Reading the interface of a minibinder against a TetR-type protein

The target's only tryptophan sits on a helix within the site, a surface that mixes leucines and methionines with arginines and aspartates. The target is an HTH tetR-type domain-containing protein from Streptomycetaceae, and the binder is a 66-residue minibinder with three helices.

Target sequence: MAPARTESSAAPESRPGLRERKKTKTRQAIRKAAYRLFEEQGYAATSVERIADEAEVSPSTVFRYFPTKEDIVLTDEYDPLLREALLARPAEEPPGTALRNAMRGIFAQTMSAEPGREPAEAHQRMQLVHEVPALRARMAEHMSVTGRFLAGALAERTGPAEDSFELRVYTAALLGALAEALFCWVEGGRHEDVLDVLDRALKVVASGSPTPQGPRGSSVPQ

Starting binder: SEDDDFLDRFLRLFPDDDDPFKSIDDALDFFLSMMSFFKNNGADPGLFNFLKFFAELLEDYKRRNS

All structures and outcomes here are model predictions, with no experiment behind them. Each design edits the working design, meaning the best binder so far, and is compared with it.

Design 1. P20A changes a loop proline in the starting binder, which has no reliable placement on the target and so no contacts to describe. Once the edit is introduced, the predicted interaction strengthens greatly. The backbone of A20 hydrogen-bonds to target D199. Alanine has the amide hydrogen that proline lacks and allows more backbone freedom, either of which may help this particular sequence settle. The edit is kept.

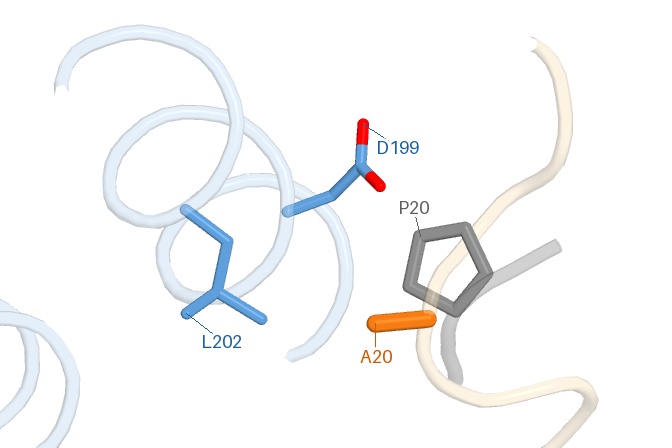
P20A beside target D199 and L202, with the old side chain gray, the new one orange and target residues blue. Each close-up shows one of several predicted models, with close polar atoms joined by dashes; only those that persist from model to model count as bonds in the text.

Design 2. In L13F/K52E, loop residue L13 starts against target L174 and L202. K52, on helix 3, forms a salt bridge with target D76, touches Y78 and M103, and lies near R125. Predicted affinity for the variant drops sharply, and it has no dependable binding mode. Glutamate may be repelled by D76, though the bulkier loop residue could also be responsible.

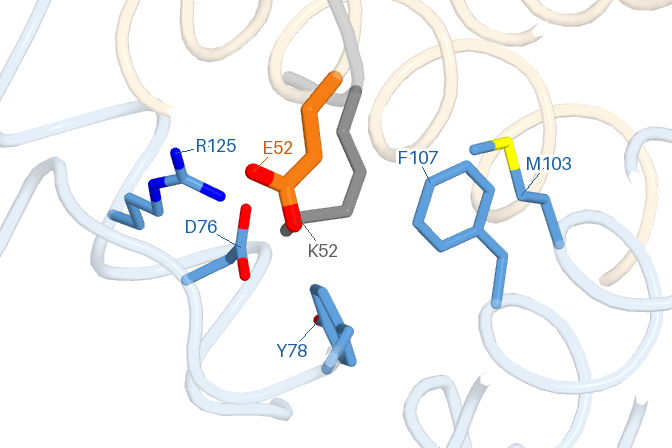
K52E with target D76, Y78, M103 and R125.

Design 3. L32E/E59K alters a helix 2 leucine resting on target R100, M103 and R104, and a helix 3 glutamate against target F107 and M111. Carrying both edits, the binder is severely impaired in modelled binding and cannot be placed reliably. Glutamate near arginines looks attractive, but L32 probably covers methionine and the arginines' carbon stems, where burying a charge is costly. The share due to E59K is unknown.

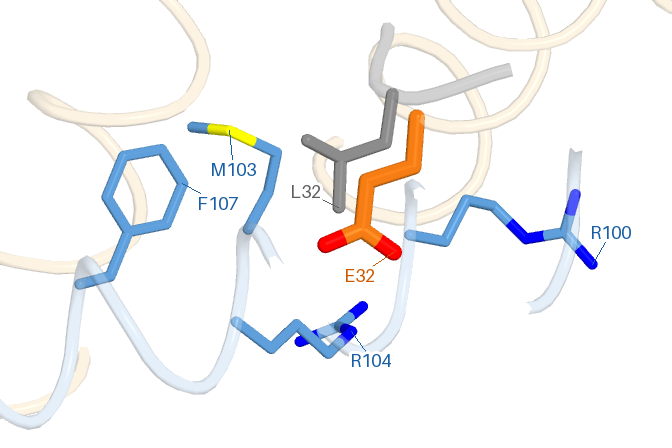
L32E laid onto the earlier design's pose, with target R100, M103, R104 and F107.

Design 4. L7F/F14I edits L7 on helix 1, which touches target L154 and R157, and loop residue F14, which meets target Y170, A173, L174, L202 and V205. The predicted consequence is stronger binding. F7 keeps the same partners, while I14 holds Y170, L174 and V205 and adds target A206. Binder F50 also gains target T146. A smaller residue may suit position 14, but the edits are not separated. Both carry forward.

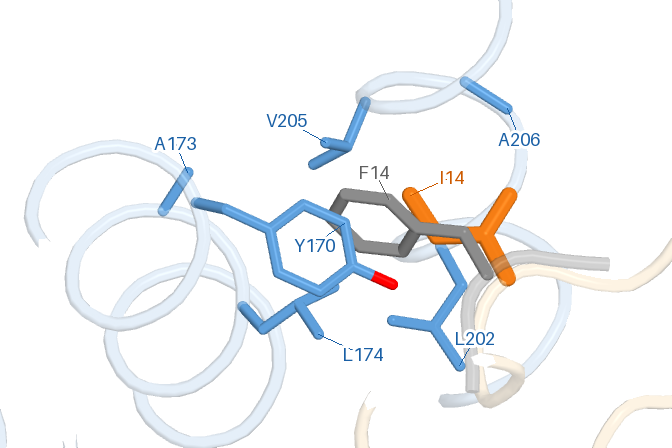
F14I among target Y170, L174, V205 and A206.

Design 5. F53W/D60Y changes helix 3, where F53 lies against target R125, M126, V129 and M139, and D60 touches target A120 and hydrogen-bonds to H123. With these edits in, the computed interaction weakens greatly. W53 gives up V129 and M139 for target L74 and a hydrogen bond to D76, while Y60 moves to target M111 and P119. Binder E2 also loses contacts, suggesting that the larger rings shift the whole binder.

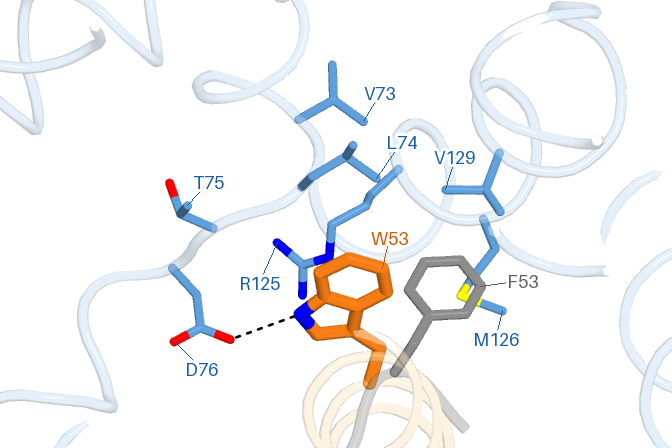
F53W with target L74, D76, R125, M126 and V129.

Design 6. N49Q/D60Y pairs the same edit near target A120 and H123 with a longer amide on helix 3. N49 touches target T75 and hydrogen-bonds to the backbone of T75 and E77. Predicted affinity goes down steeply, leaving no trustworthy pose. Bonds to a backbone demand precise reach, so glutamine's extra methylene may overshoot, although the tyrosine could contribute too.

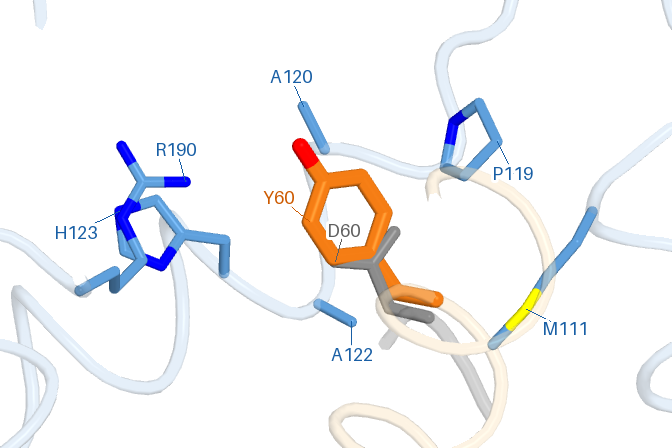
D60Y with target M111, P119, A120 and H123.

Design 7. D60Y alone replaces the aspartate that contacts target A120 and H123. Carrying it, the binder is predicted to bind less well than the working design. Y60 again lies on target M111 and P119 without the hydrogen bond, and binder F50 loses target M143 and T146. The setback is smaller than in designs 5 and 6, implying that F53W and N49Q each add harm alongside it.

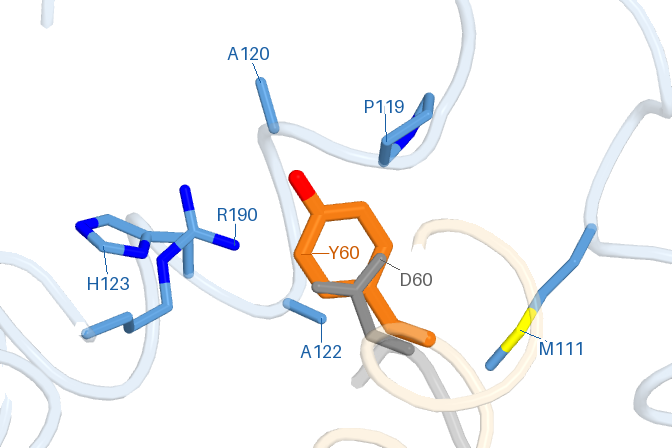
D60Y near target P119, A120, H123 and R190.

Design 8. K52A/F54L trims helix 3, where K52 currently touches target M103 and F54 sits against target M126, A179 and L182. The modelled consequence is weaker binding. A52 touches target Y78 instead, and L54 keeps A179 and L182 but no longer reaches M126. Poorer hydrophobic filling is a plausible cause, as is removing a positive charge near target D76.

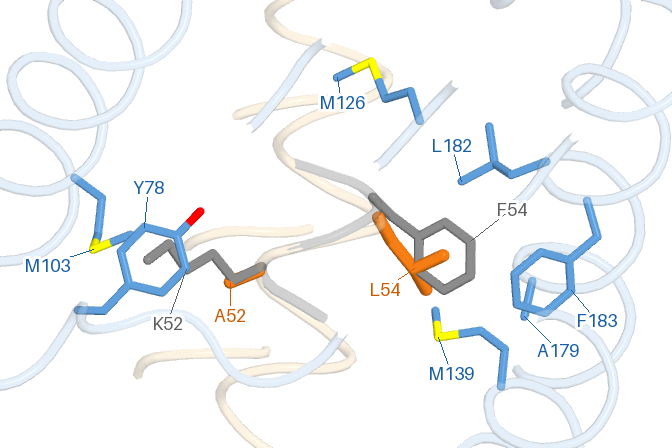
K52A and F54L with target Y78, M103, M126, A179 and L182.

Design 9. I14G/F48Y removes the loop side chain touching target Y170, L174, V205 and A206, and adds a hydroxyl to a helix 3 ring against target Y78, L82 and L99. Once the pair is introduced, the predicted interaction strengthens. Neither new residue keeps a consistent target contact, so local packing does not explain the gain. Elsewhere, binder I24, D25 and F30 pick up target L195, R104 and L178 respectively, perhaps because helix 2 seats differently. Both edits join the working design.

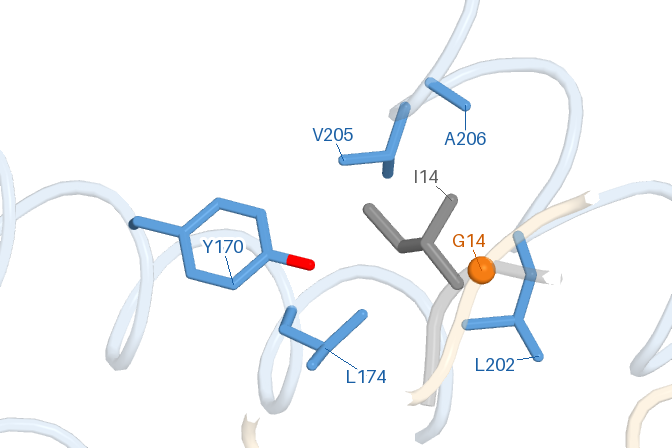
I14G beside target Y170, L174, V205 and A206.

Design 10. In E2K/F30I, E2 on helix 1 starts against target P94 and G96, hydrogen-bonding to the backbone of G96 and T97 and to the T97 side chain. F30, on helix 2, touches target L178. Predicted affinity falls a long way. Neither replacement stays on the target, and binder D3 and D4 lose their salt bridges to target R157. Glutamate probably caps the start of a target helix, which lysine cannot do in the same way, but the lost ring may matter too.

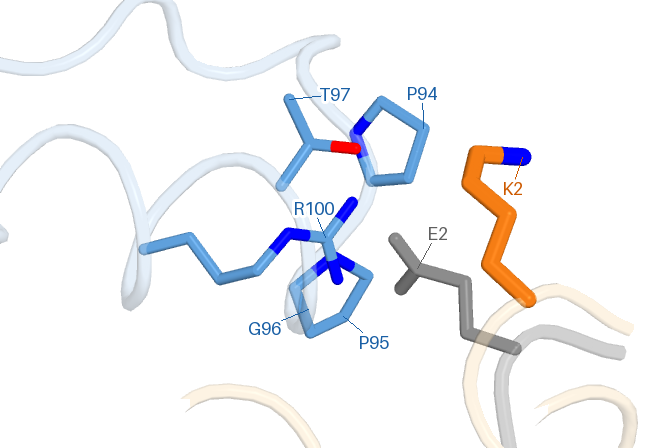
E2K with target P94, G96, T97 and R100.

Design 11. A27F enlarges a helix 2 alanine that only grazes target L195. Carrying this edit, the binder is much poorer in computed binding. F27 reaches target L182 and L198, but binder F21 loses L198 and binder I24 loses L195. The ring seems to win its contacts by displacing neighbors that already fill this space.

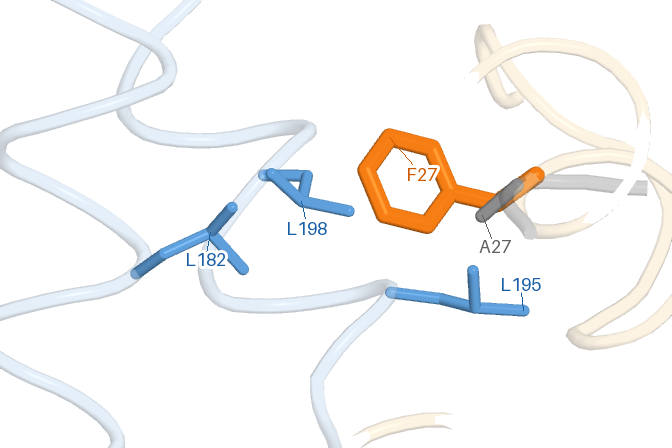
A27F among target L182, L195 and L198.

Design 12. L47K/F53R puts positive charges on helix 3. L47 touches target V145 and F149, with a backbone hydrogen bond to T146, while F53 rests on target R125, M126, V129 and M139. The predicted consequence is greatly weakened binding, with no convincing docked arrangement. Both charges would face largely nonpolar surfaces, and target R125 may also repel the new arginine.

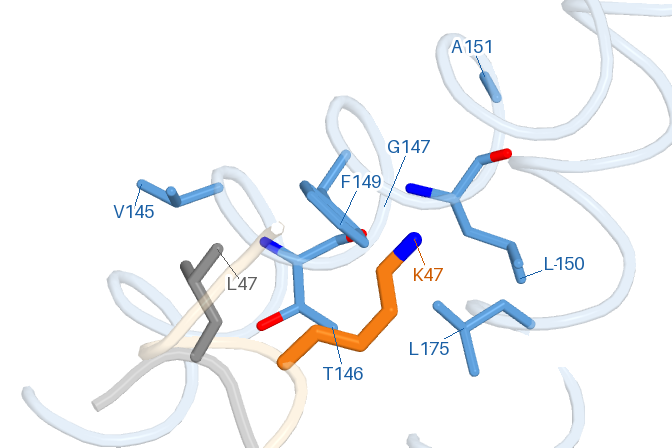
L47K laid onto the earlier design's pose, with target V145, T146 and F149.

Design 13. D25F/E59R replaces a helix 2 aspartate that is salt-bridged to target R104, along with the glutamate lying on target F107 and M111. Once these are introduced, the modelled interaction weakens drastically and no clear pose remains. Losing the bridge and making the binder more positive probably both work against this arginine-bearing face.

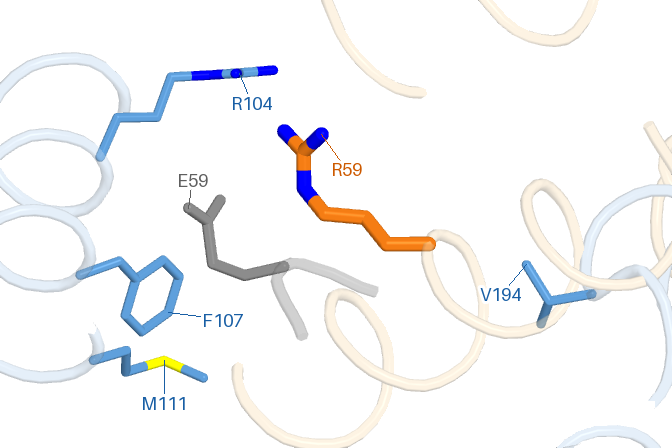
E59R laid onto the earlier design's pose, with target R104, F107 and M111.

Design 14. F7L/A20P restores two starting residues. F7 touches target L154, R157 and T158, and A20 makes its backbone bond to target D199. Predicted affinity stays about the same, and the working design is retained. L7 meets target A153, L154 and R157, P20 leans on target D199 and L202, and binder D8 replaces D3 in bridging to R157. The A20 hydrogen bond thus appears dispensable in this background, unless F7L offsets its loss.

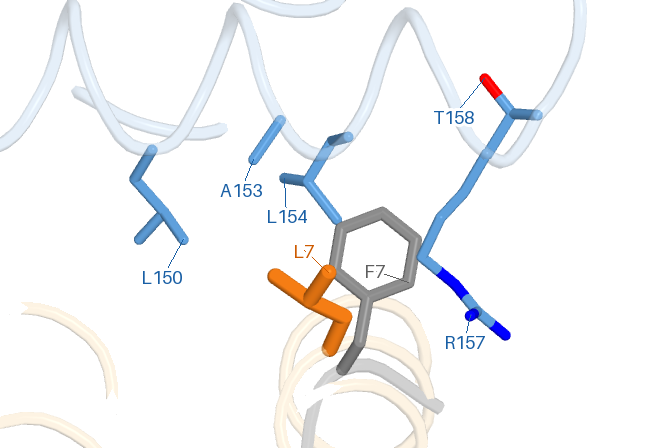
F7L with target A153, L154, R157 and T158.

Design 15. E2I/R64T changes the glutamate bonded to target G96 and T97, plus a helix 3 arginine close to the like charge of target R190. Carrying the pair, the binder is heavily impaired in predicted binding. I2 touches target G96 and R100 without hydrogen bonds, and T64 makes no lasting contact. Any relief from repulsion seems outweighed, with the lost E2 bonds a suspect, as in design 10.

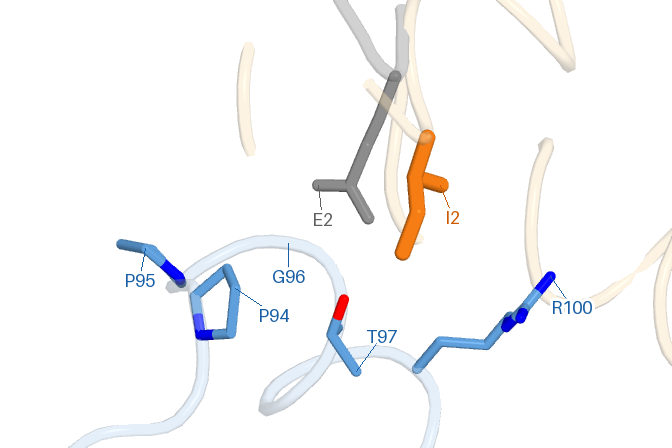
E2I beside target G96, T97 and R100.

Design 16. L32W/R64Y puts aromatic rings in place of the leucine on target R100 and M103 and the arginine near target R190. The computed consequence is far weaker binding. W32 keeps those partners and adds target F107, while Y64 finds no regular partner. Binder D25 loses its backbone bond to target R104. Tryptophan may crowd helix 2 out of position, but removing R64, common to this design and the previous one, could also be costly.

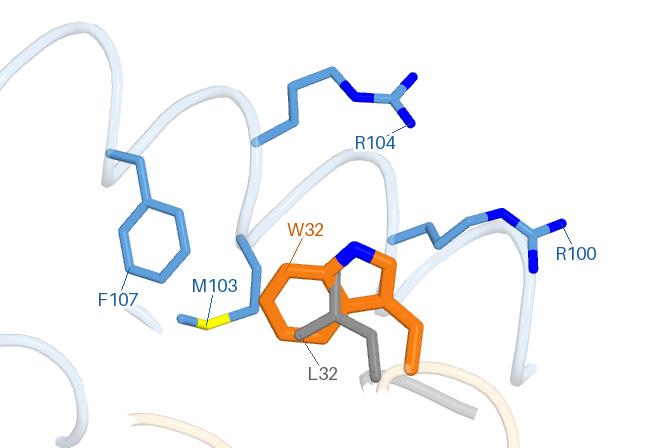
L32W with target R100, M103, R104 and F107.

Design 17. G42F/F53Q edits a loop glycine that just brushes target F149, and the phenylalanine against target R125, M126, V129 and M139. With both introduced, the predicted interaction weakens markedly. F42 rests on F149, but Q53 retains only R125 and M126. Lost hydrophobic packing would fit the other replacements of F53, though the loop may also need glycine's flexibility.

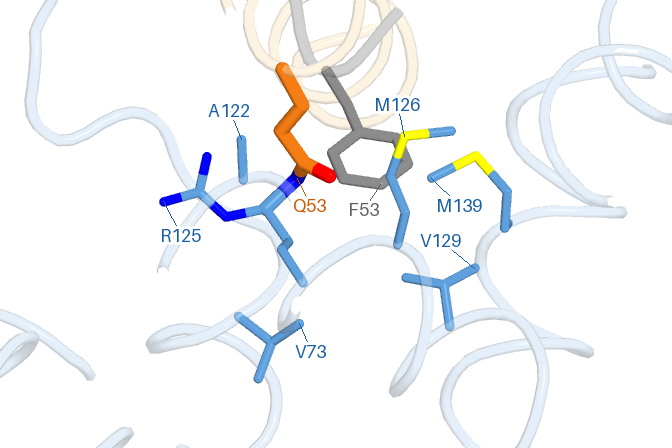
F53Q among target R125, M126, V129 and M139.

Design 18. F7L/L47Q changes the ring on target L154, R157 and T158, and the leucine that touches target V145 and F149 and bonds through its backbone to T146. Predicted affinity goes up, and both edits are kept. L7 meets target A153, L154 and R157, while Q47 keeps only V145. Binder D8 bridges to R157 and binder F31 gains target L178. Since F7L with A20P makes little difference, L47Q may be the helpful edit, but it is not isolated and its own contacts offer no explanation.

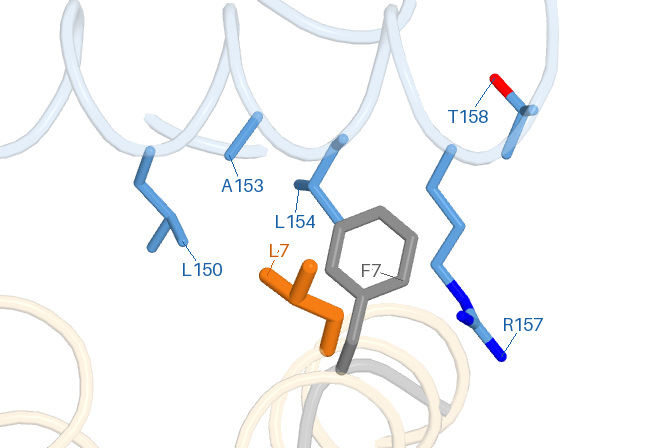
F7L beside target L150, A153, L154 and R157.

Design 18 is the best overall, with a confidently modelled interface and far stronger predicted binding than the start. Its net edits are F14G/A20 in place of P20/L47Q/F48Y, position 7 having returned to leucine.

Final binder: SEDDDFLDRFLRLGPDDDDAFKSIDDALDFFLSMMSFFKNNGADPGQYNFLKFFAELLEDYKRRNS

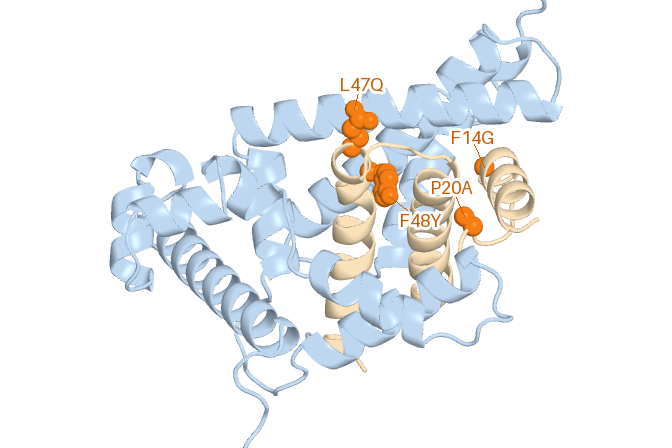
The whole final complex, with the target pale blue, the binder pale orange and side chains that differ from the start as orange spheres.

For this target, the predictions favor a broad hydrophobic face spread across all three helices. Binder F10 lies among target L150, L154, Y170 and L174, and binder F37 and F38 cover target F149 and L150. Binder F50 meets target M139 and M143, while binder L57 and Y61 meet the target's tryptophan, W185. These roles come from the final model alone. The edits, though paired, also point to leucine at binder position 32, against target M103, and phenylalanine at 53 and 54, around target R125, M126 and L182.

Around that face, the predictions favor well-matched polar groups. Binder E2 hydrogen-bonds to target G96 and T97, binder D4 and D8 pair with target R157, and binder D25 and D29 pair with target R104. Binder N49 and K52 suit the region around target D76, and aspartate does better than tyrosine at binder position 60. Binder positions 14, 47 and 48 accept smaller or more polar residues, while alanine at 20 helps the starting sequence greatly but may matter less later.

The predictions argue against reversing the matched charges, putting charge on nonpolar patches, and forcing large rings into binder positions 27 and 60, and probably 32. A bigger side chain can gain contacts of its own while costing its neighbors theirs.